# A helical minibinder on a tryptophan-rich Brassica surface

A tryptophan on one of the target's helices sits where the binder's second and third helices come together, and both lean on it. Around it lie more tryptophans, a phenylalanine and several arginines, making the site both aromatic and positively charged. The target is a reverse transcriptase zinc-binding domain-containing protein from Brassica, and its partner is a 93-residue minibinder.

Target sequence: MPRYSASRTWEELRNRAPLVSWSSSVWFKMATPRHAFLMWIAHNDRMPTRVRLSSWGLGTSTSCCFCDSALETKDHLLLGCEISEQIWKLVLRRLGYTHSAFMTWTSFIEWISLKDSTTPLILKRLVAHATIYNIWAERNKRLHQGISSTPQTIYKLIDRNIRDTILGKKNIKKSFKTLMLSWLRNV

Starting binder: NDNKEFRKRARKILESLDLSDDDAEDILYMALLQIGKRYEHMSPKLRKLLLKLIDGIFEPLDPSLSKKEAKKAKAARMVKLIREFLDKVDKEE

Computed backbone of the complex, before any changes:
Amino acid sequence: MPRYSASRTWEELRNRAPLVSWSSSVWFKMATPRHAFLMWIAHNDRMPTRVRLSSWGLGTSTSCCFCDSALETKDHLLLGCEISEQIWKLVLRRLGYTHSAFMTWTSFIEWISLKDSTTPLILKRLVAHATIYNIWAERNKRLHQGISSTPQTIYKLIDRNIRDTILGKKNIKKSFKTLMLSWLRNV
Amino acid sequence: NDNKEFRKRARKILESLDLSDDDAEDILYMALLQIGKRYEHMSPKLRKLLLKLIDGIFEPLDPSLSKKEAKKAKAARMVKLIREFLDKVDKEE
Repeated sequence: MPRYSASRTWEELRNRAPLVSWSSSVWFKMATPRHAFLMWIAHNDRMPTRVRLSSWGLGTSTSCCFCDSALETKDHLLLGCEISEQIWKLVLRRLGYTHSAFMTWTSFIEWISLKDSTTPLILKRLVAHATIYNIWAERNKRLHQGISSTPQTIYKLIDRNIRDTILGKKNIKKSFKTLMLSWLRNV
Repeated sequence: NDNKEFRKRARKILESLDLSDDDAEDILYMALLQIGKRYEHMSPKLRKLLLKLIDGIFEPLDPSLSKKEAKKAKAARMVKLIREFLDKVDKEE
């Protein structure tokens, strides 16, 4: 059987999928598919957090995997927990912001939807996607493997994701240098 | 009509996908995103089926699997769940 290359298969999906309107904060040209998918299920409140699993009669605890002192809701796990706040603080400082993490999902979505003078919009979205994904990955690692990483280690994974994404997109536009310079500026 | 053509194309991608390909999982996430956007708002029954698909994707894998084995098992699970969803949508139509 002929094997489809990943590049050709990706092109077929992209060229054949314009029938559905996409939110640009969830799907945009440079988006990494697995990050965009997770962002989509988080945005629609479909993540299988412990609170949601418990509502279906699954699982034995509703406590957050990070702090064990609050309910594991989407908003707590991704934004409000101390571990997640530390990660967001590192990420936001890297982007040139001086404030703390997000208080609500609404304010987070507003941030990735709006241009500002601090960071290019596409870089904000790339970073937001990678951050949400790596927080969820850490949650799953702790839950299923009993292994935990520090916020600093998770931040390094996010940094690697952003660099890999920008370098992998170099054939799209010469503007990738501008995105990389913005990311490197506040190292 | 458009929905049936979309499902036909999705099945073709699933049939030809090499699960050992490094990019297989990314292709499957792209398919899931397109399925979700297309079917999420069509009916309460289809929405419930989509939620079951998503929940199944995040079920734990066998912890004895190597990293390489787990990656392939995850891709195989995604194919199975997507195919099952498409079959159930066909029955609803």

All structures and outcomes here are computed, with designs ranked on their modelled interfaces and nothing measured at the bench. Each design makes one change to the running best, initially the starting binder.

## Helix 1 and the face of helix 2

The first design, R9→E in binder helix 1, is level with the start by the score. The arginine lies against target R16, an awkward pairing of like charges. Glutamate removes that pairing but finds no lasting partner, and binder M30 loses its contact with target W27. These effects may cancel, and R9 stays.

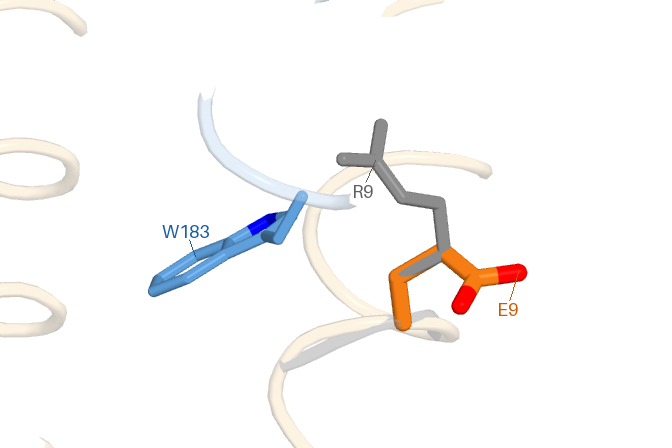
R9→E with target W183, showing the old side chain in gray, the new one in orange and the target in blue. Throughout, dashed lines are the polar contacts of just the one model drawn; a bond that most other predictions lack is treated as absent in the text.

K37→F, late in helix 2, outperforms the start in silico. The lysine lies along target V20, W22 and W40, whereas the phenylalanine settles against target S23, V26 and W27. This largely nonpolar patch probably suits a ring better than a charged side chain that is costly to take out of water. The design becomes the running best.

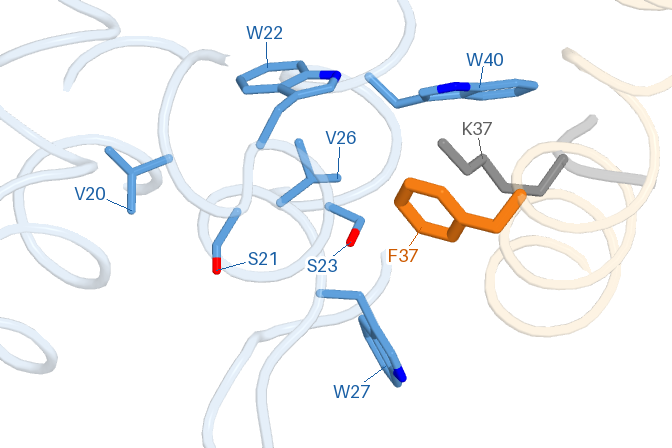
K37→F among target V20, W22, S23, V26, W27 and W40.

With Y29→F, in the middle of helix 2, the design is inferior by the score. Both rings rest on target P33, R34 and F37, so the contacts do not explain the difference. Only the hydroxyl is missing, which suggests that a polar tip is useful here, although no hydrogen bond is seen. Y29 is kept.

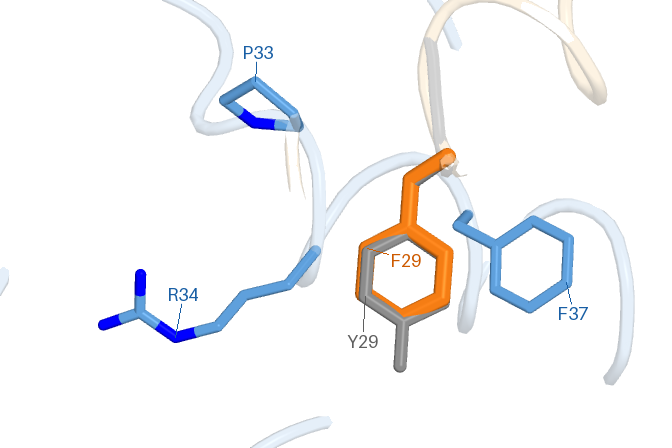
Y29→F beside target P33, R34 and F37.

At the same position, Y29→G underperforms the running best by a wide margin. Glycine has no side chain to cover target P33, R34 and F37, and the binder can no longer be placed with confidence. Lost packing and a floppier helix are both plausible causes. The tyrosine again stays.

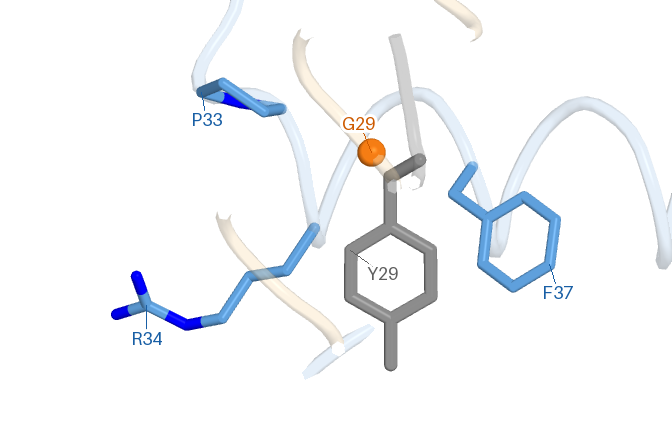
Y29→G with target P33, R34 and F37.

One turn earlier, D26→L is far inferior by the score and is dropped. Aspartate and leucine both touch target P33, so that contact offers no explanation. In the starting model, however, binder D26 also forms a salt bridge with target R34. That bridge is not seen in the running best, but a negative charge near the arginine may still matter.

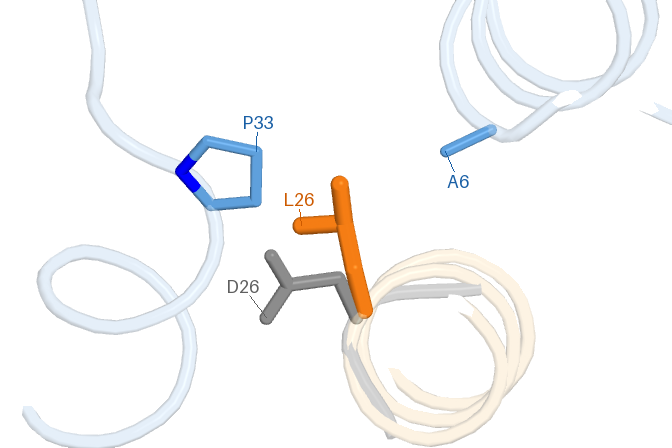
D26→L near target A6 and P33.

## Helix 3, its following loop and the middle of helix 2

F58→Y, in helix 3, underperforms in silico. The phenylalanine sits on target I41 and P48. Tyrosine keeps both and adds target F37, but the binder shifts on the target. The hydroxyl may be hard to accommodate among these nonpolar groups, so an added contact need not mean a better fit. The running best retains F58.

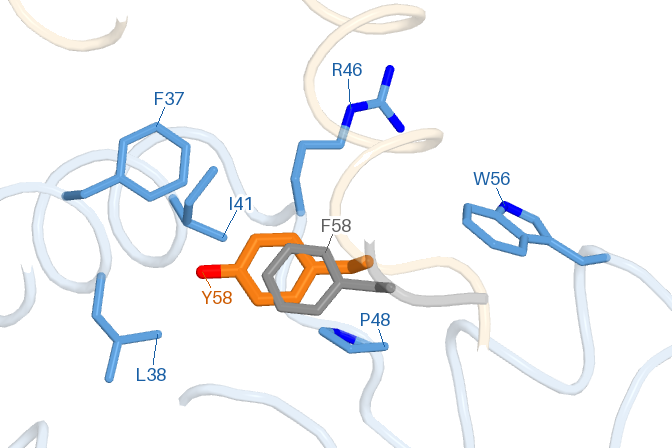
F58→Y among target F37, I41, P48 and W56.

Back on helix 2, M30→W falls far below the running best by the score. Methionine lies against target W27 and P33, and tryptophan reaches target W10 as well. Binder I27 also gains target T9, and binder F37 gains target W22. The contacts alone do not account for the loss; perhaps a rigid indole fits poorly where a flexible methionine can adapt. M30 remains.

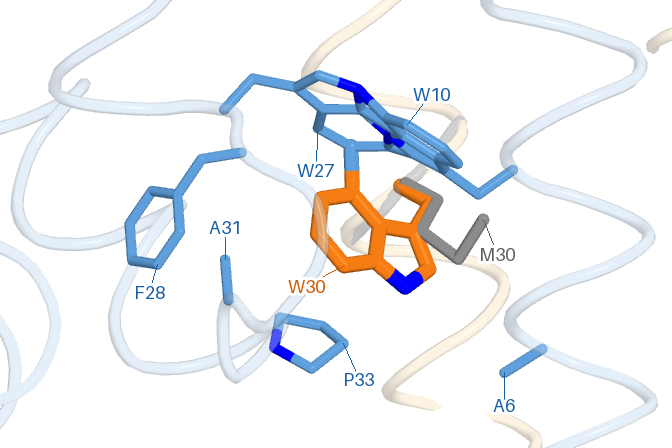
M30→W with target W10, W27 and P33.

The design carrying P60→E, in the loop after helix 3, underperforms heavily in silico. Proline only grazes target L58, while glutamate holds no consistent contact and the binder moves. With so little direct packing at stake, proline's likely contribution is to restrain the loop's backbone. The change is not carried forward.

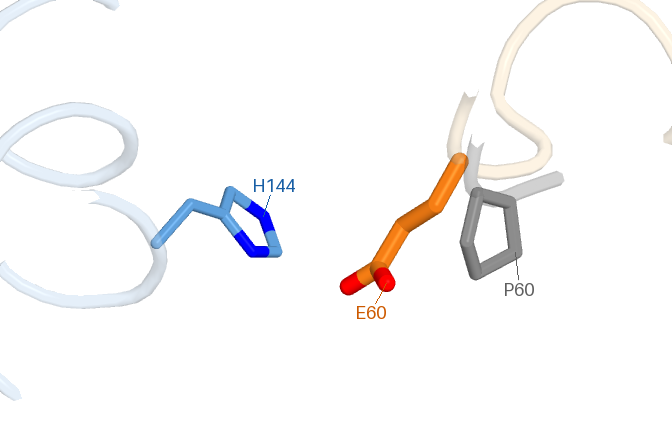
P60→E with target H144.

D55→R, in helix 3, is markedly inferior by the score. The aspartate forms salt bridges with target R46 and R52 while resting on target W56. Arginine keeps only the W56 contact and brings positive charge to an already positive patch, the likeliest cause of the drop. Elsewhere, binder R47 comes close to target R46 and binder E40 loses its hydrogen bond to target W40. New packing of binder L51 on target W56 and binder F58 on target L38 does not compensate, and D55 stays.

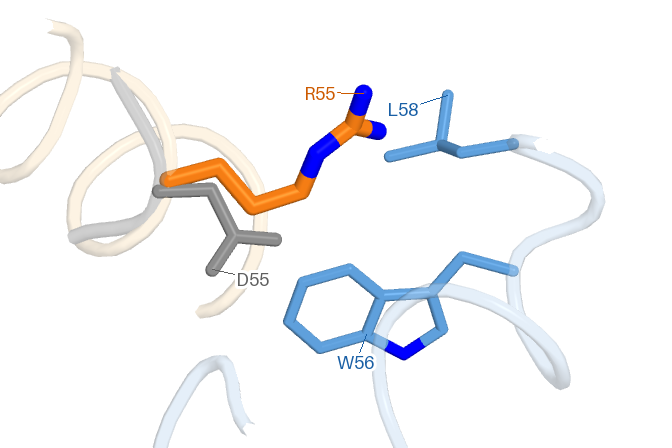
D55→R beside target W56 and L58.

A turn back along that helix, L51→K also underperforms by a large margin. Leucine lies against target N44 and R46, but lysine merely brushes R46, and the binder is displaced. The change probably both sacrifices nonpolar packing and introduces repulsion from the arginine. Leucine is retained.

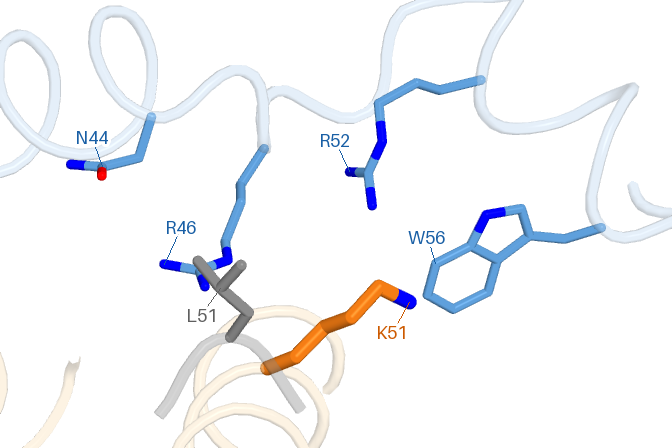
L51→K with target N44, R46, R52 and W56.

## Along helix 2 and across to helix 1

L32→F, midway along helix 2, is superior by the score. Leucine touches target F37, while phenylalanine spans target F37 and W40, the tryptophan shared by helices 2 and 3. Binder I57 now meets target F37 too. The broader ring appears to fill out this aromatic cluster. This design, carrying K37→F and L32→F, becomes the running best.

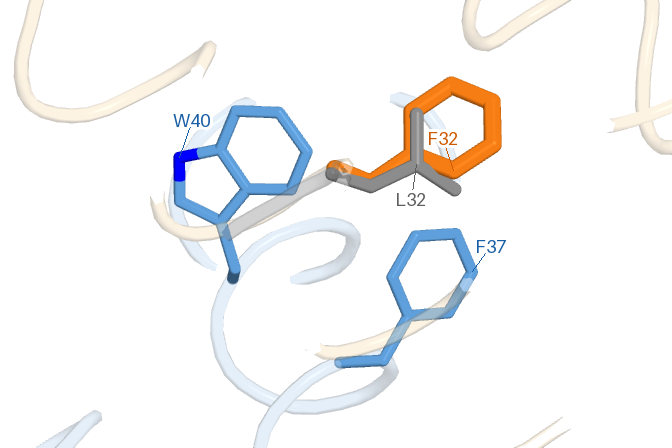
L32→F beside target F37 and W40.

In the loop leading into helix 2, D21→L underperforms sharply in silico and is set aside. Neither side chain has a persistent partner on the target, yet the binder shifts and its L33 loses contact with target F37. The effect is presumably indirect, perhaps through the shape of the loop and the placement of the helix that follows.

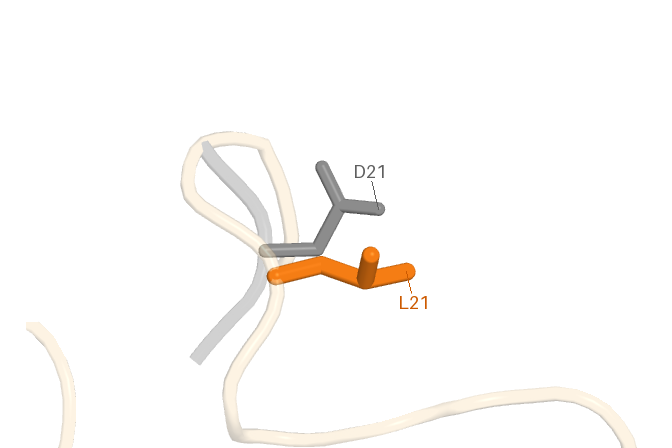
D21→L, with no target residue near enough to be drawn.

R38→I, near the end of helix 2, comes out about even by the score. Neither arginine nor isoleucine engages the target steadily, which fits the lack of effect. The binder does adopt a different pose in this model, so the tie is weak evidence that the position is free to vary. The running best keeps R38.

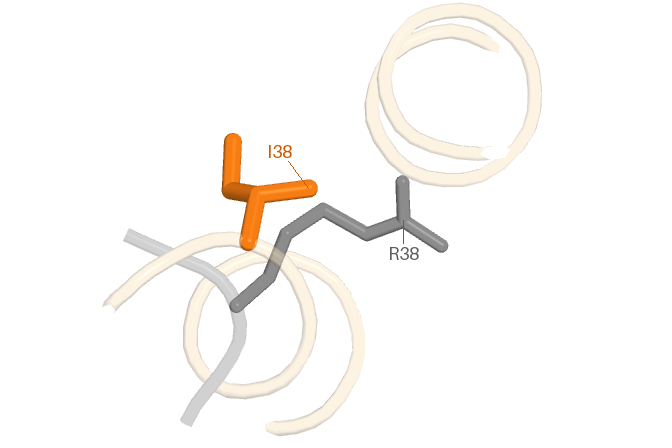
R38→I, with no target residue within drawing range.

With Q34→E, also in helix 2, the design outperforms the running best in silico. Glutamine makes only glancing contact with target W27. Glutamate, almost the same shape, lies against target W10 and R14, forms a salt bridge with R14 and makes a hydrogen bond to W27. The binder shifts, and its F37 gains target W40. The carboxylate seems well suited to a spot offering both a positive charge and an indole NH. Q34→E joins the running best.

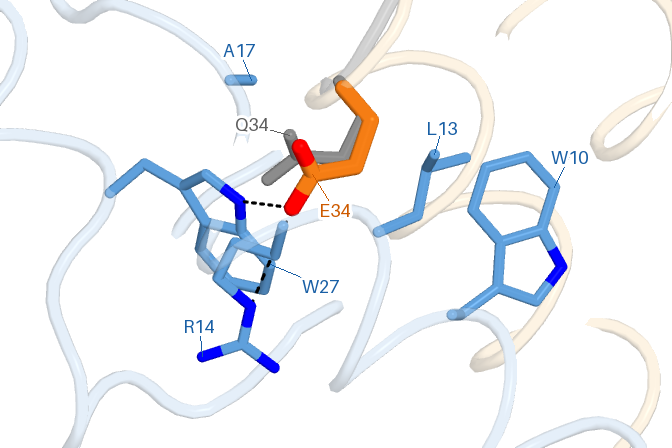
Q34→E among target W10, L13, R14 and W27.

A10→M, in helix 1, leaves the score essentially unchanged. Alanine scarcely reaches target W10, and the longer methionine rests on target L13 instead. That extra nonpolar contact apparently adds little, so A10 stays.

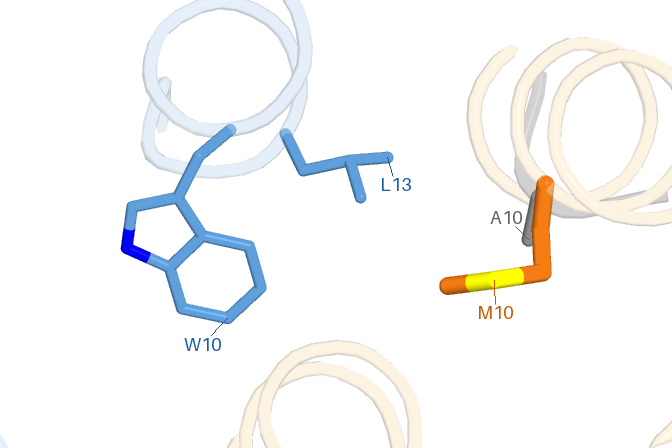
A10→M beside target W10 and L13.

In the loop before helix 2, D21→E is far inferior by the score. Again, neither residue holds a contact with the target, and the pose shifts. Since glutamate and leucine both fare badly, negative charge alone cannot be what this position needs. Aspartate's short polar side chain may support the local backbone geometry, though the contacts cannot confirm this. D21 is kept.

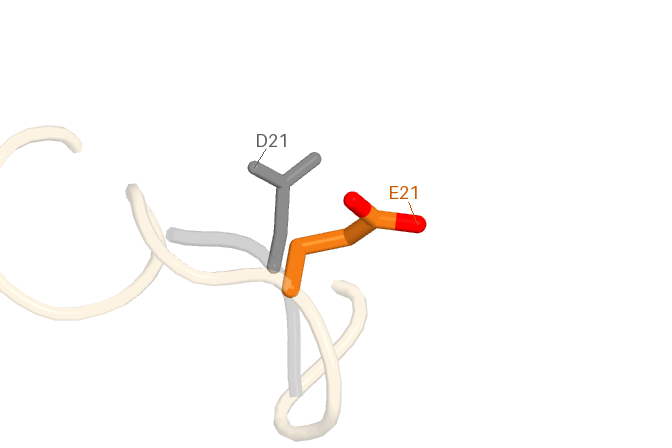
D21→E, with no target residue close enough to appear.

F37→M, late in binder helix 2, performs on a par with the running best in silico. Phenylalanine now touches target W22, S23, V26, W27 and W40. Methionine keeps all but V26, and binder H41 picks up target W22. Taken with the earlier lysine, this suggests that the patch favors a sizeable nonpolar side chain, aromatic or not. The phenylalanine stays.

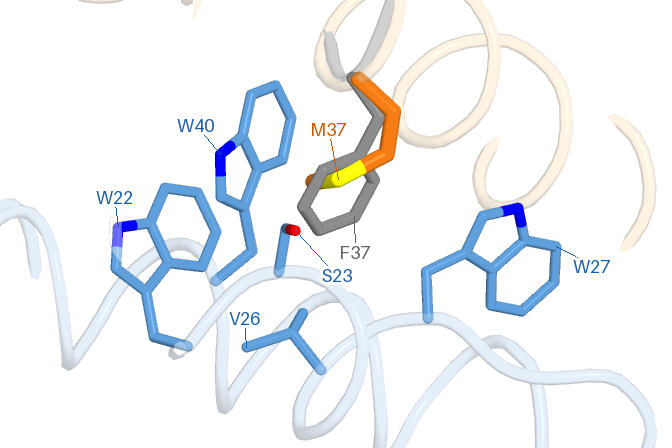
F37→M among target W22, S23, V26, W27 and W40.

## The interface as a whole

The best design overall carries L32→F, Q34→E and K37→F, all on helix 2. It far outperforms the start in silico, and its interface is predicted with confidence.

Final binder: NDNKEFRKRARKILESLDLSDDDAEDILYMAFLEIGFRYEHMSPKLRKLLLKLIDGIFEPLDPSLSKKEAKKAKAARMVKLIREFLDKVDKEE

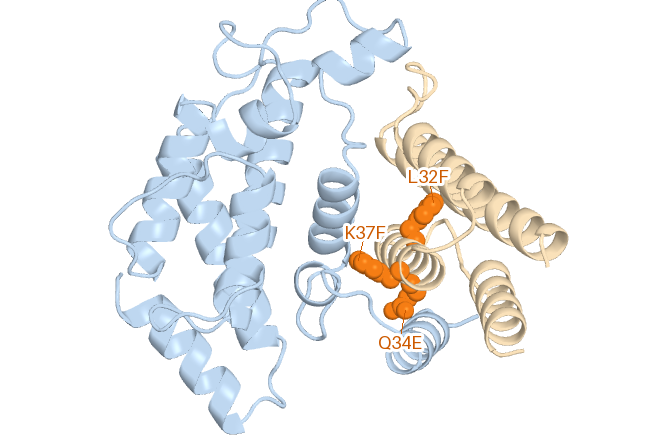
The whole final complex, with the target in pale blue, the binder in pale orange and the side chains from L32→F, Q34→E and K37→F as orange spheres.

The predictions favor a binder whose helix 2 covers the target's aromatic surface with well-fitted nonpolar side chains. That means phenylalanine at binder position 32 against target F37 and W40, and phenylalanine or methionine at binder position 37 among target W22, W27 and W40. Tyrosine is preferred at binder position 29 and methionine at 30. On helix 3, L51 and F58 extend the packing toward target R46 and P48. Binder L33, L50 and I54 also sit on target W40, though no design tests them.

Around this core, the models favor acidic residues near particular arginines: binder E34 with target R14, binder D55 with target R46 and R52, and possibly binder D26 with target R34. An acid without a steady partner, as at binder position 9, brings no gain.

The changes to avoid, by these predictions, are positive charge at binder positions 51 and 55, leucine at 26, tryptophan at 30, a hydroxyl on F58 and trimming of Y29. The binder's loop residues D21 and P60 are also best left alone: they hardly meet the target, yet each replacement tried shifts the modelled pose and ranks far lower.